Q: The target is 50S ribosomal protein L7ae from Eubacteriales.

Target sequence: MKVKLINDKFLSLLGLCQKAGKMISGSMQCESAVRSGKVHLLIISEEASEATIDEFTHLCTNRNIPLIITGDKDELGSAIGKHSRTLLAVSDPVFKKLLLKKYQEIQHGGDR

Starting minibinder: PSEEELMERLTEDELMRVLERVVERMRRKGITPDSEEGARRFYQFYMEEMREELERRRRRRRGR

Here is the predicted structure of the unmutated complex.
């Protein structure tokens, strides 16, 4: 099932988030940011290993940080003008709200 | 109007334009978002640009 139009808008929001300086990427950087309370939303590639997903799921659940699993690594990297990325951490509540709203619309339309 | 009220009244395309303008304003002013002041300035611009986008929509409807 393709949700390309919704994914395109979601990816564009990621790009704006990066341009606004409110995106953190990299496994160590994301972990440090989660633990220090800087992260409002964590995004993990669908291609991430189970170990990575488990680690960040526990970290985020313990801190009540929303977590989204979506997109392949190349899509996520390209959205922020970089090469492949496994993890993107959003450090701003406005972008958190907008990204979650868009993601929920994707799920409402195709994934309950 | 509150942030949530403004967000609900804007279309997706309008909101994307709002965010693009906010990002550009911050870049031109050299504002570092990684500070408490930077976060406040981002939110200030965000609210301002949403209000302006609604005003542009109202003018388009009247100007037709």
């Amino acid at each position: 099932m393709k949700v390309k139009l919704i994914n395109d808008k979601f990816l564009s929001l990621l790009g704006l988030c990066q341009k606004a300086g409110k995106m953190i990427s990299g496994s160590m950087q994301c972990e440090s940011a989660v633990r220090s309370g800087k992260v409002h939303l964590l995004i993990i590639s669908e291609e991430a290993s189970e170990a990575t997903i488990d680690e960040f799921t526990h970290l985020c659940t313990n801190r009540n940080i929303p977590l989204i699993i979506t997109g392949d690594k190349d899509e996520l990297g390209s959205a922020i003008g970089k090469h492949s990325r496994t993890l993107l951490a959003v450090s701003d509540p406005v972008f958190k709200k907008l990204l979650l709203k868009k993601y929920q619309e994707i799920q409402h339309g195709g994934d309950r | 109007p509150s942030e949530e009220e403004l967000m609900e009244r804007l279309t997706e395309d309008e909101l994307m334009r709002v965010l693009e303008r906010v990002v550009e304003r911050m870049r031109r002013k050299g504002i570092t978002p990684d500070s408490e002041e930077g976060a406040r300035r981002f939110y200030q611009f965000y609210m301002e640009e949403m209000r302006e986008e609604l005003e542009r929509r109202r003018r388009r409807r009247r100007g037709r």

All structures and binding effects here are computed, and only experiments could confirm them.

Is F42L a substitution I'd regret ordering, binding-wise?

A: Probably; predicted binding gets much worse. Phe42, in the binder's third helix, rests against the target's Lys22, Val94 and Phe95. With leucine, the mutant has no reliable binding pose. Leucine is still hydrophobic, so the size or flat shape of the ring may be what counts.

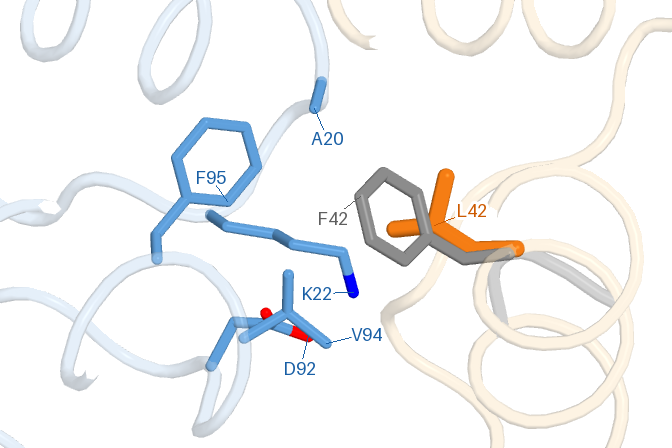
F42L overlaid on the parent's pose near target Lys22, Val94 and Phe95, with the old side chain gray, the new one orange and target residues blue. Dashes in these pictures mark polar contacts in a single prediction; the description keeps to bonds found in a majority of the models.

Q: Should I expect E8W to leave binding intact, or change it?

A: Expect it to stay about the same. Glu8, in the binder's first helix, only grazes the target's Lys101, and tryptophan finds no lasting contact. The position seems too peripheral for a large ring to help.

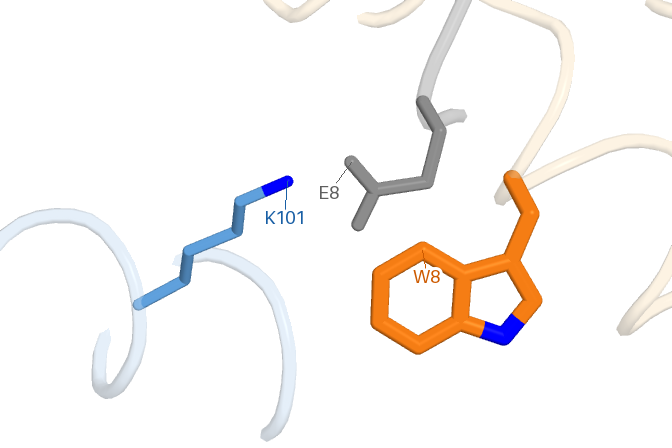
E8W beside target Lys101.

Q: Assume F42R is introduced. Is binding predicted to drop?

A: Yes, it is predicted to drop. The ring's contacts with target Lys22, Val94 and Phe95 give way to an uncertain pose. Arginine is large, but its charge probably suits neither the hydrophobic residues nor the nearby lysine.

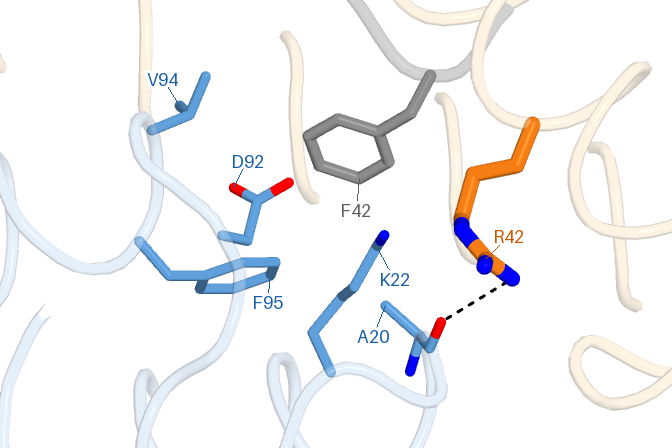
F42R with target Ala20, Lys22, Asp92, Val94 and Phe95.

Q: How would you evaluate the effect of M16E on affinity?

A: Computed affinity falls sharply. Met16, in the binder's second helix, lies against the target's Ser12, Leu13 and Leu16, while the glutamate mutant has no dependable placement. Putting a carboxylate against leucines likely costs it water without offering a partner in return.

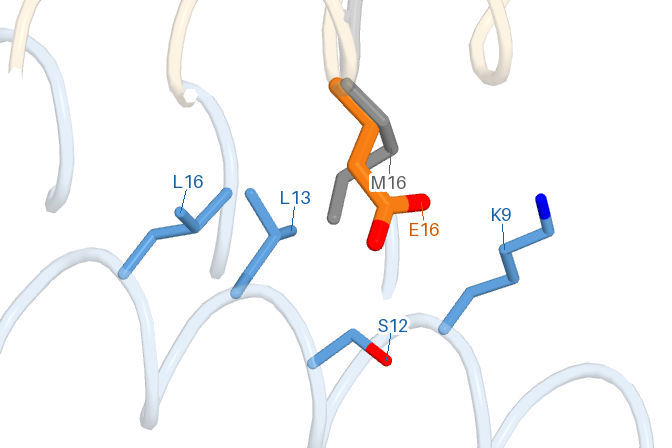
M16E overlaid on the parent's pose, with target Lys9, Ser12, Leu13 and Leu16.

Q: Would I regret ordering M7Q?

A: No, it improves predicted binding. Met7, in the binder's first helix, only brushes the target's Leu98 and Lys101, whereas Gln7 settles against Val94. Elsewhere, binder Val23 gains contact with target Leu16, and binder Pro33 trades target Gly21 for Lys19. Glutamine may suit a partly exposed edge, though the gain could also come from this wider adjustment. M7Q becomes the parent.

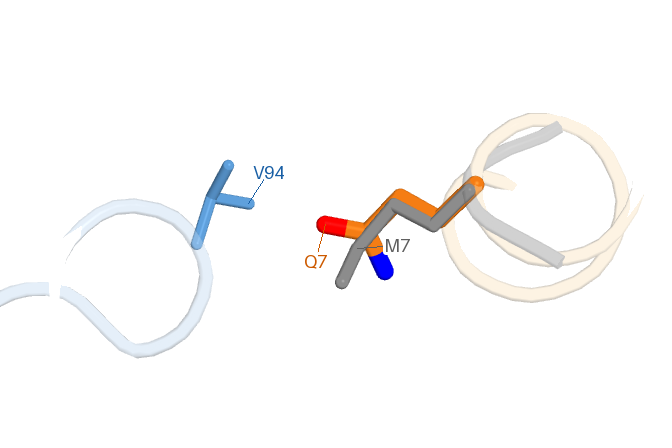
M7Q near target Val94, with the old binder overlaid on the new pose.

Q: On this parent, should I expect F42L to preserve binding or change it?

A: Change it, much for the worse, according to the prediction. Binder Phe42 now sits against the target's Ala20, Lys22 and Phe95, and leucine again leaves the pose unresolved. The preference for the ring holds with either residue at position 7.

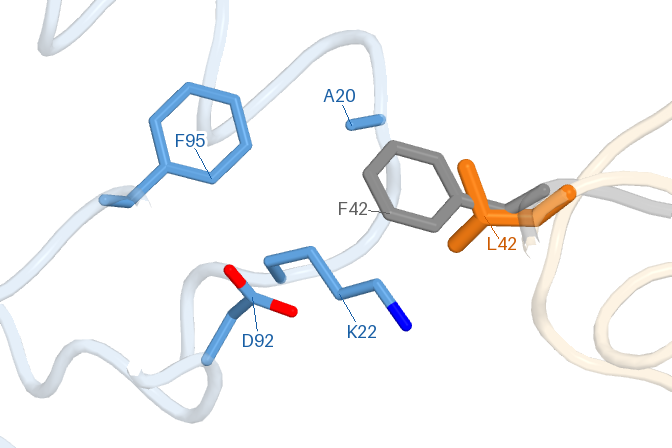
F42L overlaid on the parent's pose, with target Ala20, Lys22, Asp92 and Phe95.

Q: Suppose L19F goes in. Is binding predicted to fall?

A: Yes, steeply. Leu19, in the binder's second helix, meets the target's Val94 and Phe95. Phenylalanine keeps these and reaches Leu98, but binder Val23 loses target Leu16, and binder Pro33 slips from target Lys19 back to Gly21. The larger ring may disturb the fit around it, although these changes hardly explain so large a loss.

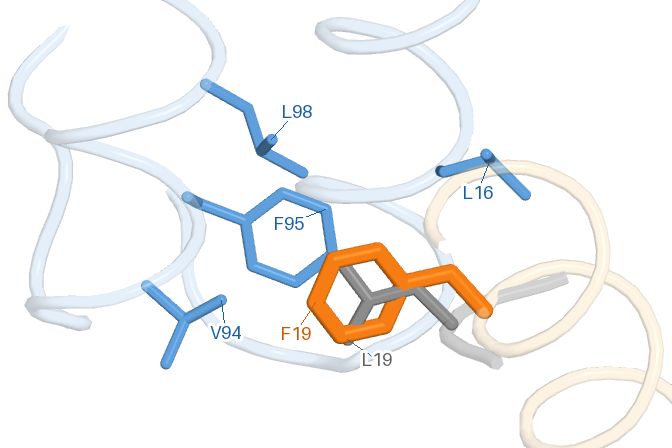
L19F among target Leu16, Val94, Phe95 and Leu98.

Q: What does L19V do to affinity?

A: Predicted affinity decreases greatly. Where the binder's leucine nestles against target Val94 and Phe95, valine yields no convincing complex. It is shorter and branches close to the backbone, so it probably cannot fill the same space.

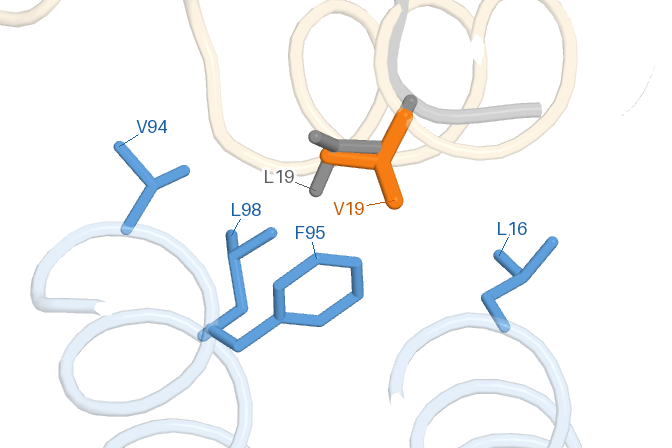
L19V overlaid on the parent's pose, with target Leu16, Val94, Phe95 and Leu98.

Q: Is P33M an order I'd regret?

A: Probably; modelled binding is far weaker. Pro33, in a binder loop, leans on the target's Lys19 and Ala20. Methionine touches Lys22 instead, and binder Glu12 loses contact with target Lys101. Proline's compact, rigid ring may hold the loop in a shape that a flexible side chain cannot maintain.

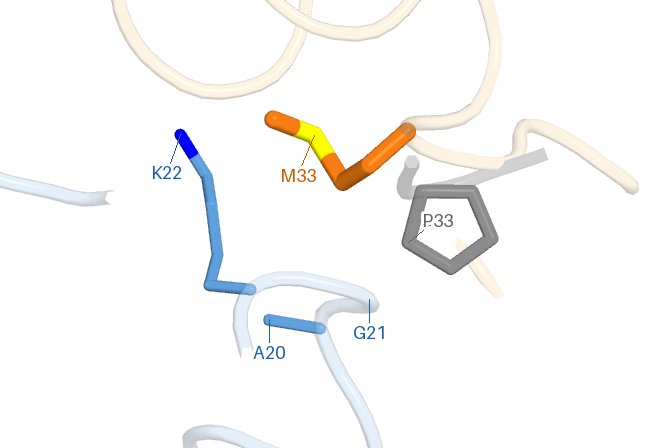
P33M near target Ala20, Gly21 and Lys22, with the old binder overlaid on the new pose.

Q: Should I expect P33H to leave binding as it is?

A: No, expect it to weaken. Histidine keeps the contact with target Ala20 but exchanges Lys19 for Gly21, and binder Glu12 again loses target Lys101. Histidine also lacks proline's backbone constraint, which fits the idea that loop shape matters.

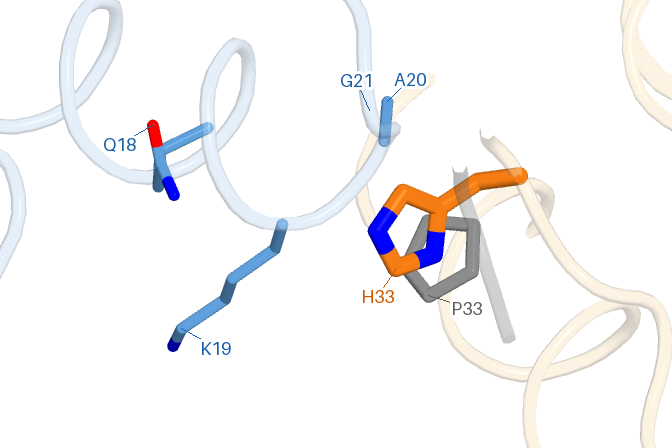
P33H with target Gln18, Lys19, Ala20 and Gly21.

Q: If F42K is introduced, is binding predicted to drop?

A: Yes, by a wide margin. With the binder's ring gone from target Ala20, Lys22 and Phe95, no trustworthy pose emerges. Lysine, like leucine and arginine, probably cannot replace a broad aromatic face.

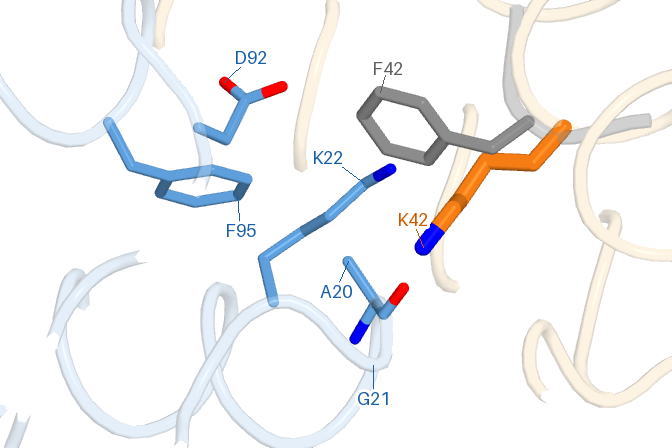
F42K overlaid on the parent's pose, with target Ala20, Lys22, Asp92 and Phe95.

Q: How do you assess L19A for affinity?

A: Computed affinity drops heavily. The mutant has no well-defined position on the target. Alanine's methyl group presumably leaves a gap where binder Leu19 meets target Val94 and Phe95.

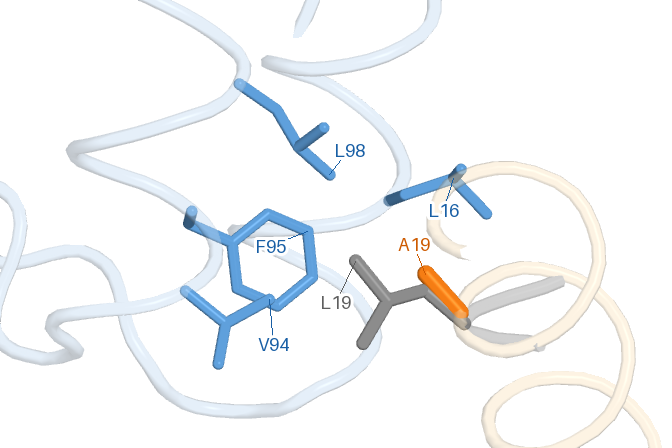
L19A overlaid on the parent's pose, with target Leu16, Val94, Phe95 and Leu98.

Q: Would ordering Q7R be a mistake, binding-wise?

A: Probably; predicted binding gets much worse. Binder Gln7 rests on target Val94, but with arginine the pose becomes unreliable. Both methionine and glutamine are neutral, so the trouble may be extra length or positive charge near the target's Lys97.

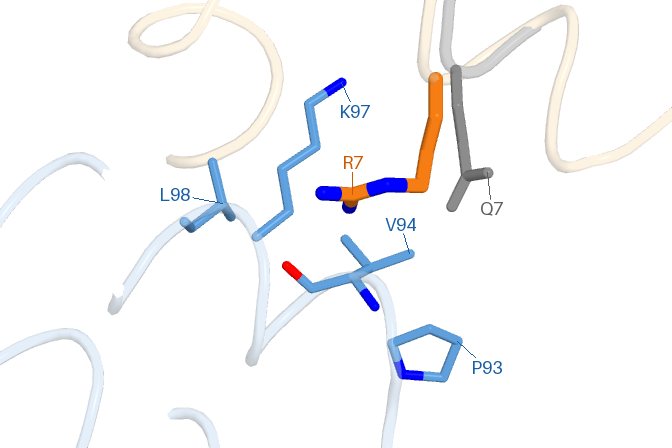
Q7R overlaid on the parent's pose, with target Pro93, Val94, Lys97 and Leu98.

Q: With Gln7 in place, should I expect M16E to change binding?

A: Yes, expect a large change for the worse. Binder Met16 contacts the target's Leu13 and Leu16 in this parent. In the mutant the binder shifts, and glutamate forms a salt bridge with target Lys9 and touches Leu98. That ion pair apparently cannot repay the lost hydrophobic packing.

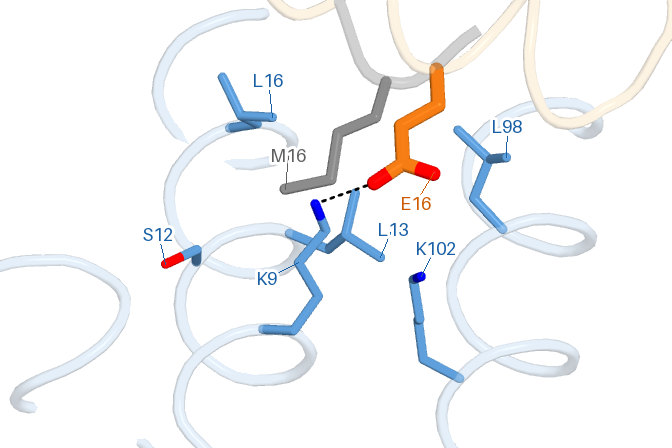
M16E with target Lys9, Leu13, Leu16 and Leu98.

Q: Assume L19Q is made. Is binding predicted to decline?

A: Yes, severely. Glutamine is close to leucine in size, yet the contacts with target Val94 and Phe95 give way to a doubtful pose. Taken with phenylalanine, valine and alanine, this suggests that binder position 19 needs both leucine's shape and its nonpolar character.

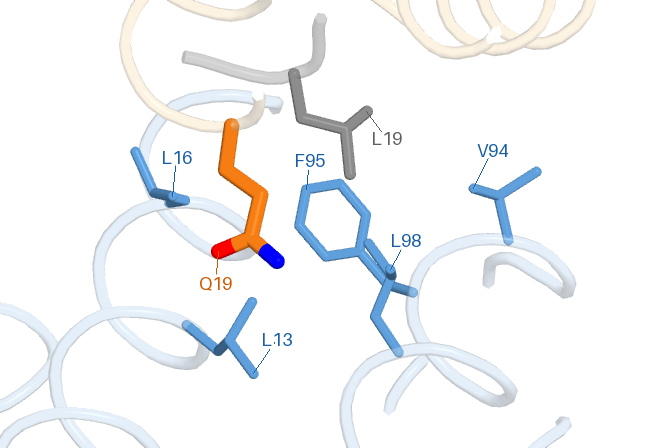
L19Q overlaid on the parent's pose, with target Leu16, Val94, Phe95 and Leu98.

Q: How would you evaluate the effect of Y46K on affinity?

A: Predicted affinity increases greatly. Tyr46, in the binder's third helix, lies against target Val94. Lysine keeps that contact and adds a salt bridge to target Asp92, so its hydrocarbon stem and charged tip both seem useful.

Elsewhere, binder Gln7 gains a hydrogen bond, involving backbone, with target Lys97, and binder Leu15 reaches target Val94. These may contribute too. The gain comes despite binder Pro33 losing target Ala20 and binder Glu3 approaching the like-charged Asp92. M7Q/Y46K becomes the parent.

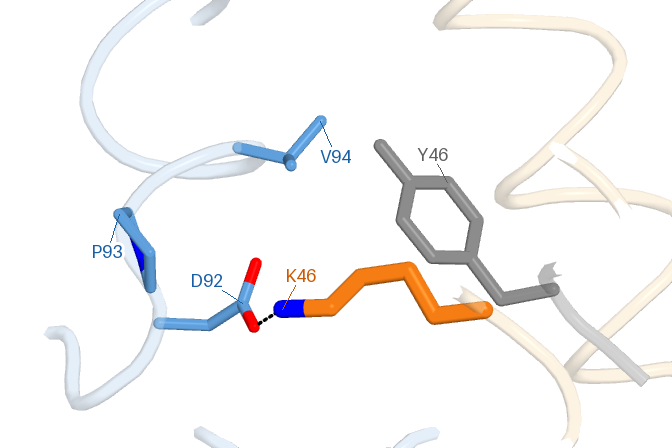
Y46K with target Asp92, Pro93 and Val94.

Q: Is V23W something I'd regret ordering?

A: Probably; computed binding is much poorer. Val23, in the binder's second helix, fits against the target's Leu16, Lys19 and Ala20. Tryptophan keeps Leu16 and Lys19 but loses Ala20. It may be too bulky to let the helix sit close.

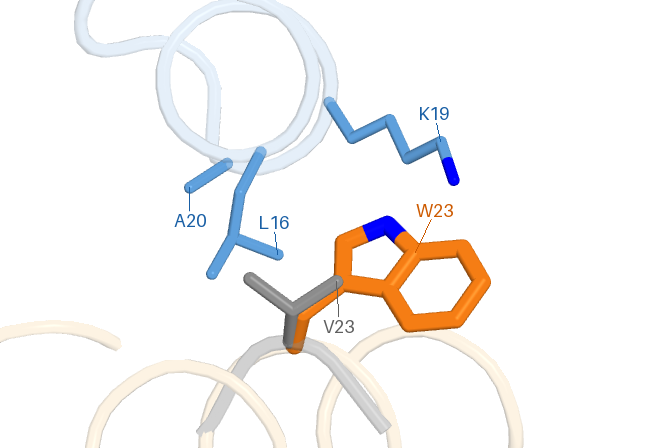
V23W with target Leu16, Lys19 and Ala20.

Q: Should I expect E20Q to leave binding intact, or change it?

A: Leave it intact; the prediction hardly moves. Glu20, in the binder's second helix, only skims target Leu16, as does glutamine. The negative charge seems dispensable here.

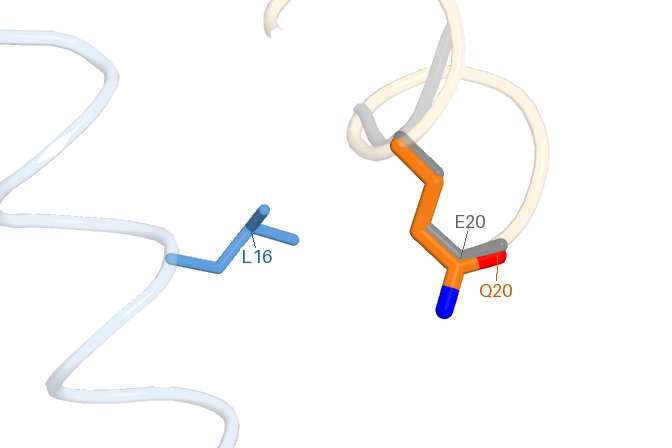
E20Q beside target Leu16.

Q: Suppose E20F is introduced. Is binding predicted to drop?

A: No, it is predicted to stay about level. Phenylalanine also makes only glancing contact with target Leu16, and binder Pro33 regains target Ala20 without a clear benefit. Position 20 appears too marginal for its chemistry to matter much, and the parent is unchanged.

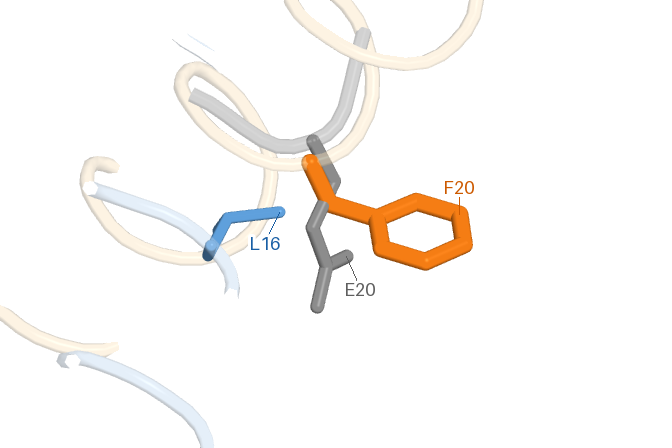
E20F beside target Leu16.

Q: Which design comes out best overall?

A: M7Q/Y46K, which has a confidently modelled interface and is predicted to bind far better than the starting design.

Final sequence: PSEEELQERLTEDELMRVLERVVERMRRKGITPDSEEGARRFYQFKMEEMREELERRRRRRRGR

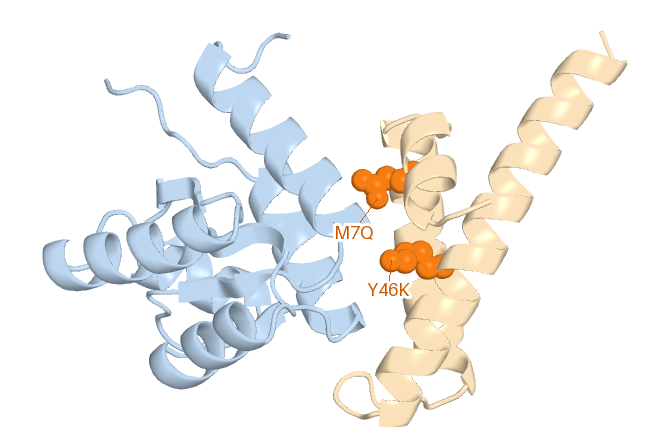
The whole final complex, with the target pale blue, the binder pale orange and the substituted side chains, Gln7 and Lys46, as orange spheres.

Q: What does this target want from a binder?

A: The predictions favor a closely fitted hydrophobic center. Binder Leu19 meets target Val94 and Phe95, while the aromatic Phe42 lies against target Ala20, Lys22, Asp92 and Phe95. Binder Met16 supplies a flexible nonpolar chain to target Leu13 and Leu98, and the compact Val23 fits target Leu16, Lys19 and Ala20. Proline is preferred at binder position 33, beside target Lys19. Binder Leu15 adds packing on target Val94, Lys97 and Leu98, and Glu12 pairs with target Lys102, though neither is tested by substitution.

Around that center, the predictions favor polar side chains that can also pack on target Val94: a neutral glutamine at binder position 7, and a lysine at 46 that reaches target Asp92. Binder positions 8 and 20 tolerate the changes tried but gain nothing from them.

They disfavor charge at binder positions 16 and 42, loss of the ring at 42, a larger, smaller or polar residue at 19, bulk at 23, replacement of Pro33, and arginine at 7. A new salt bridge appears to help when it adds to existing packing, as with Lys46, and not when it displaces that packing, as with Glu16.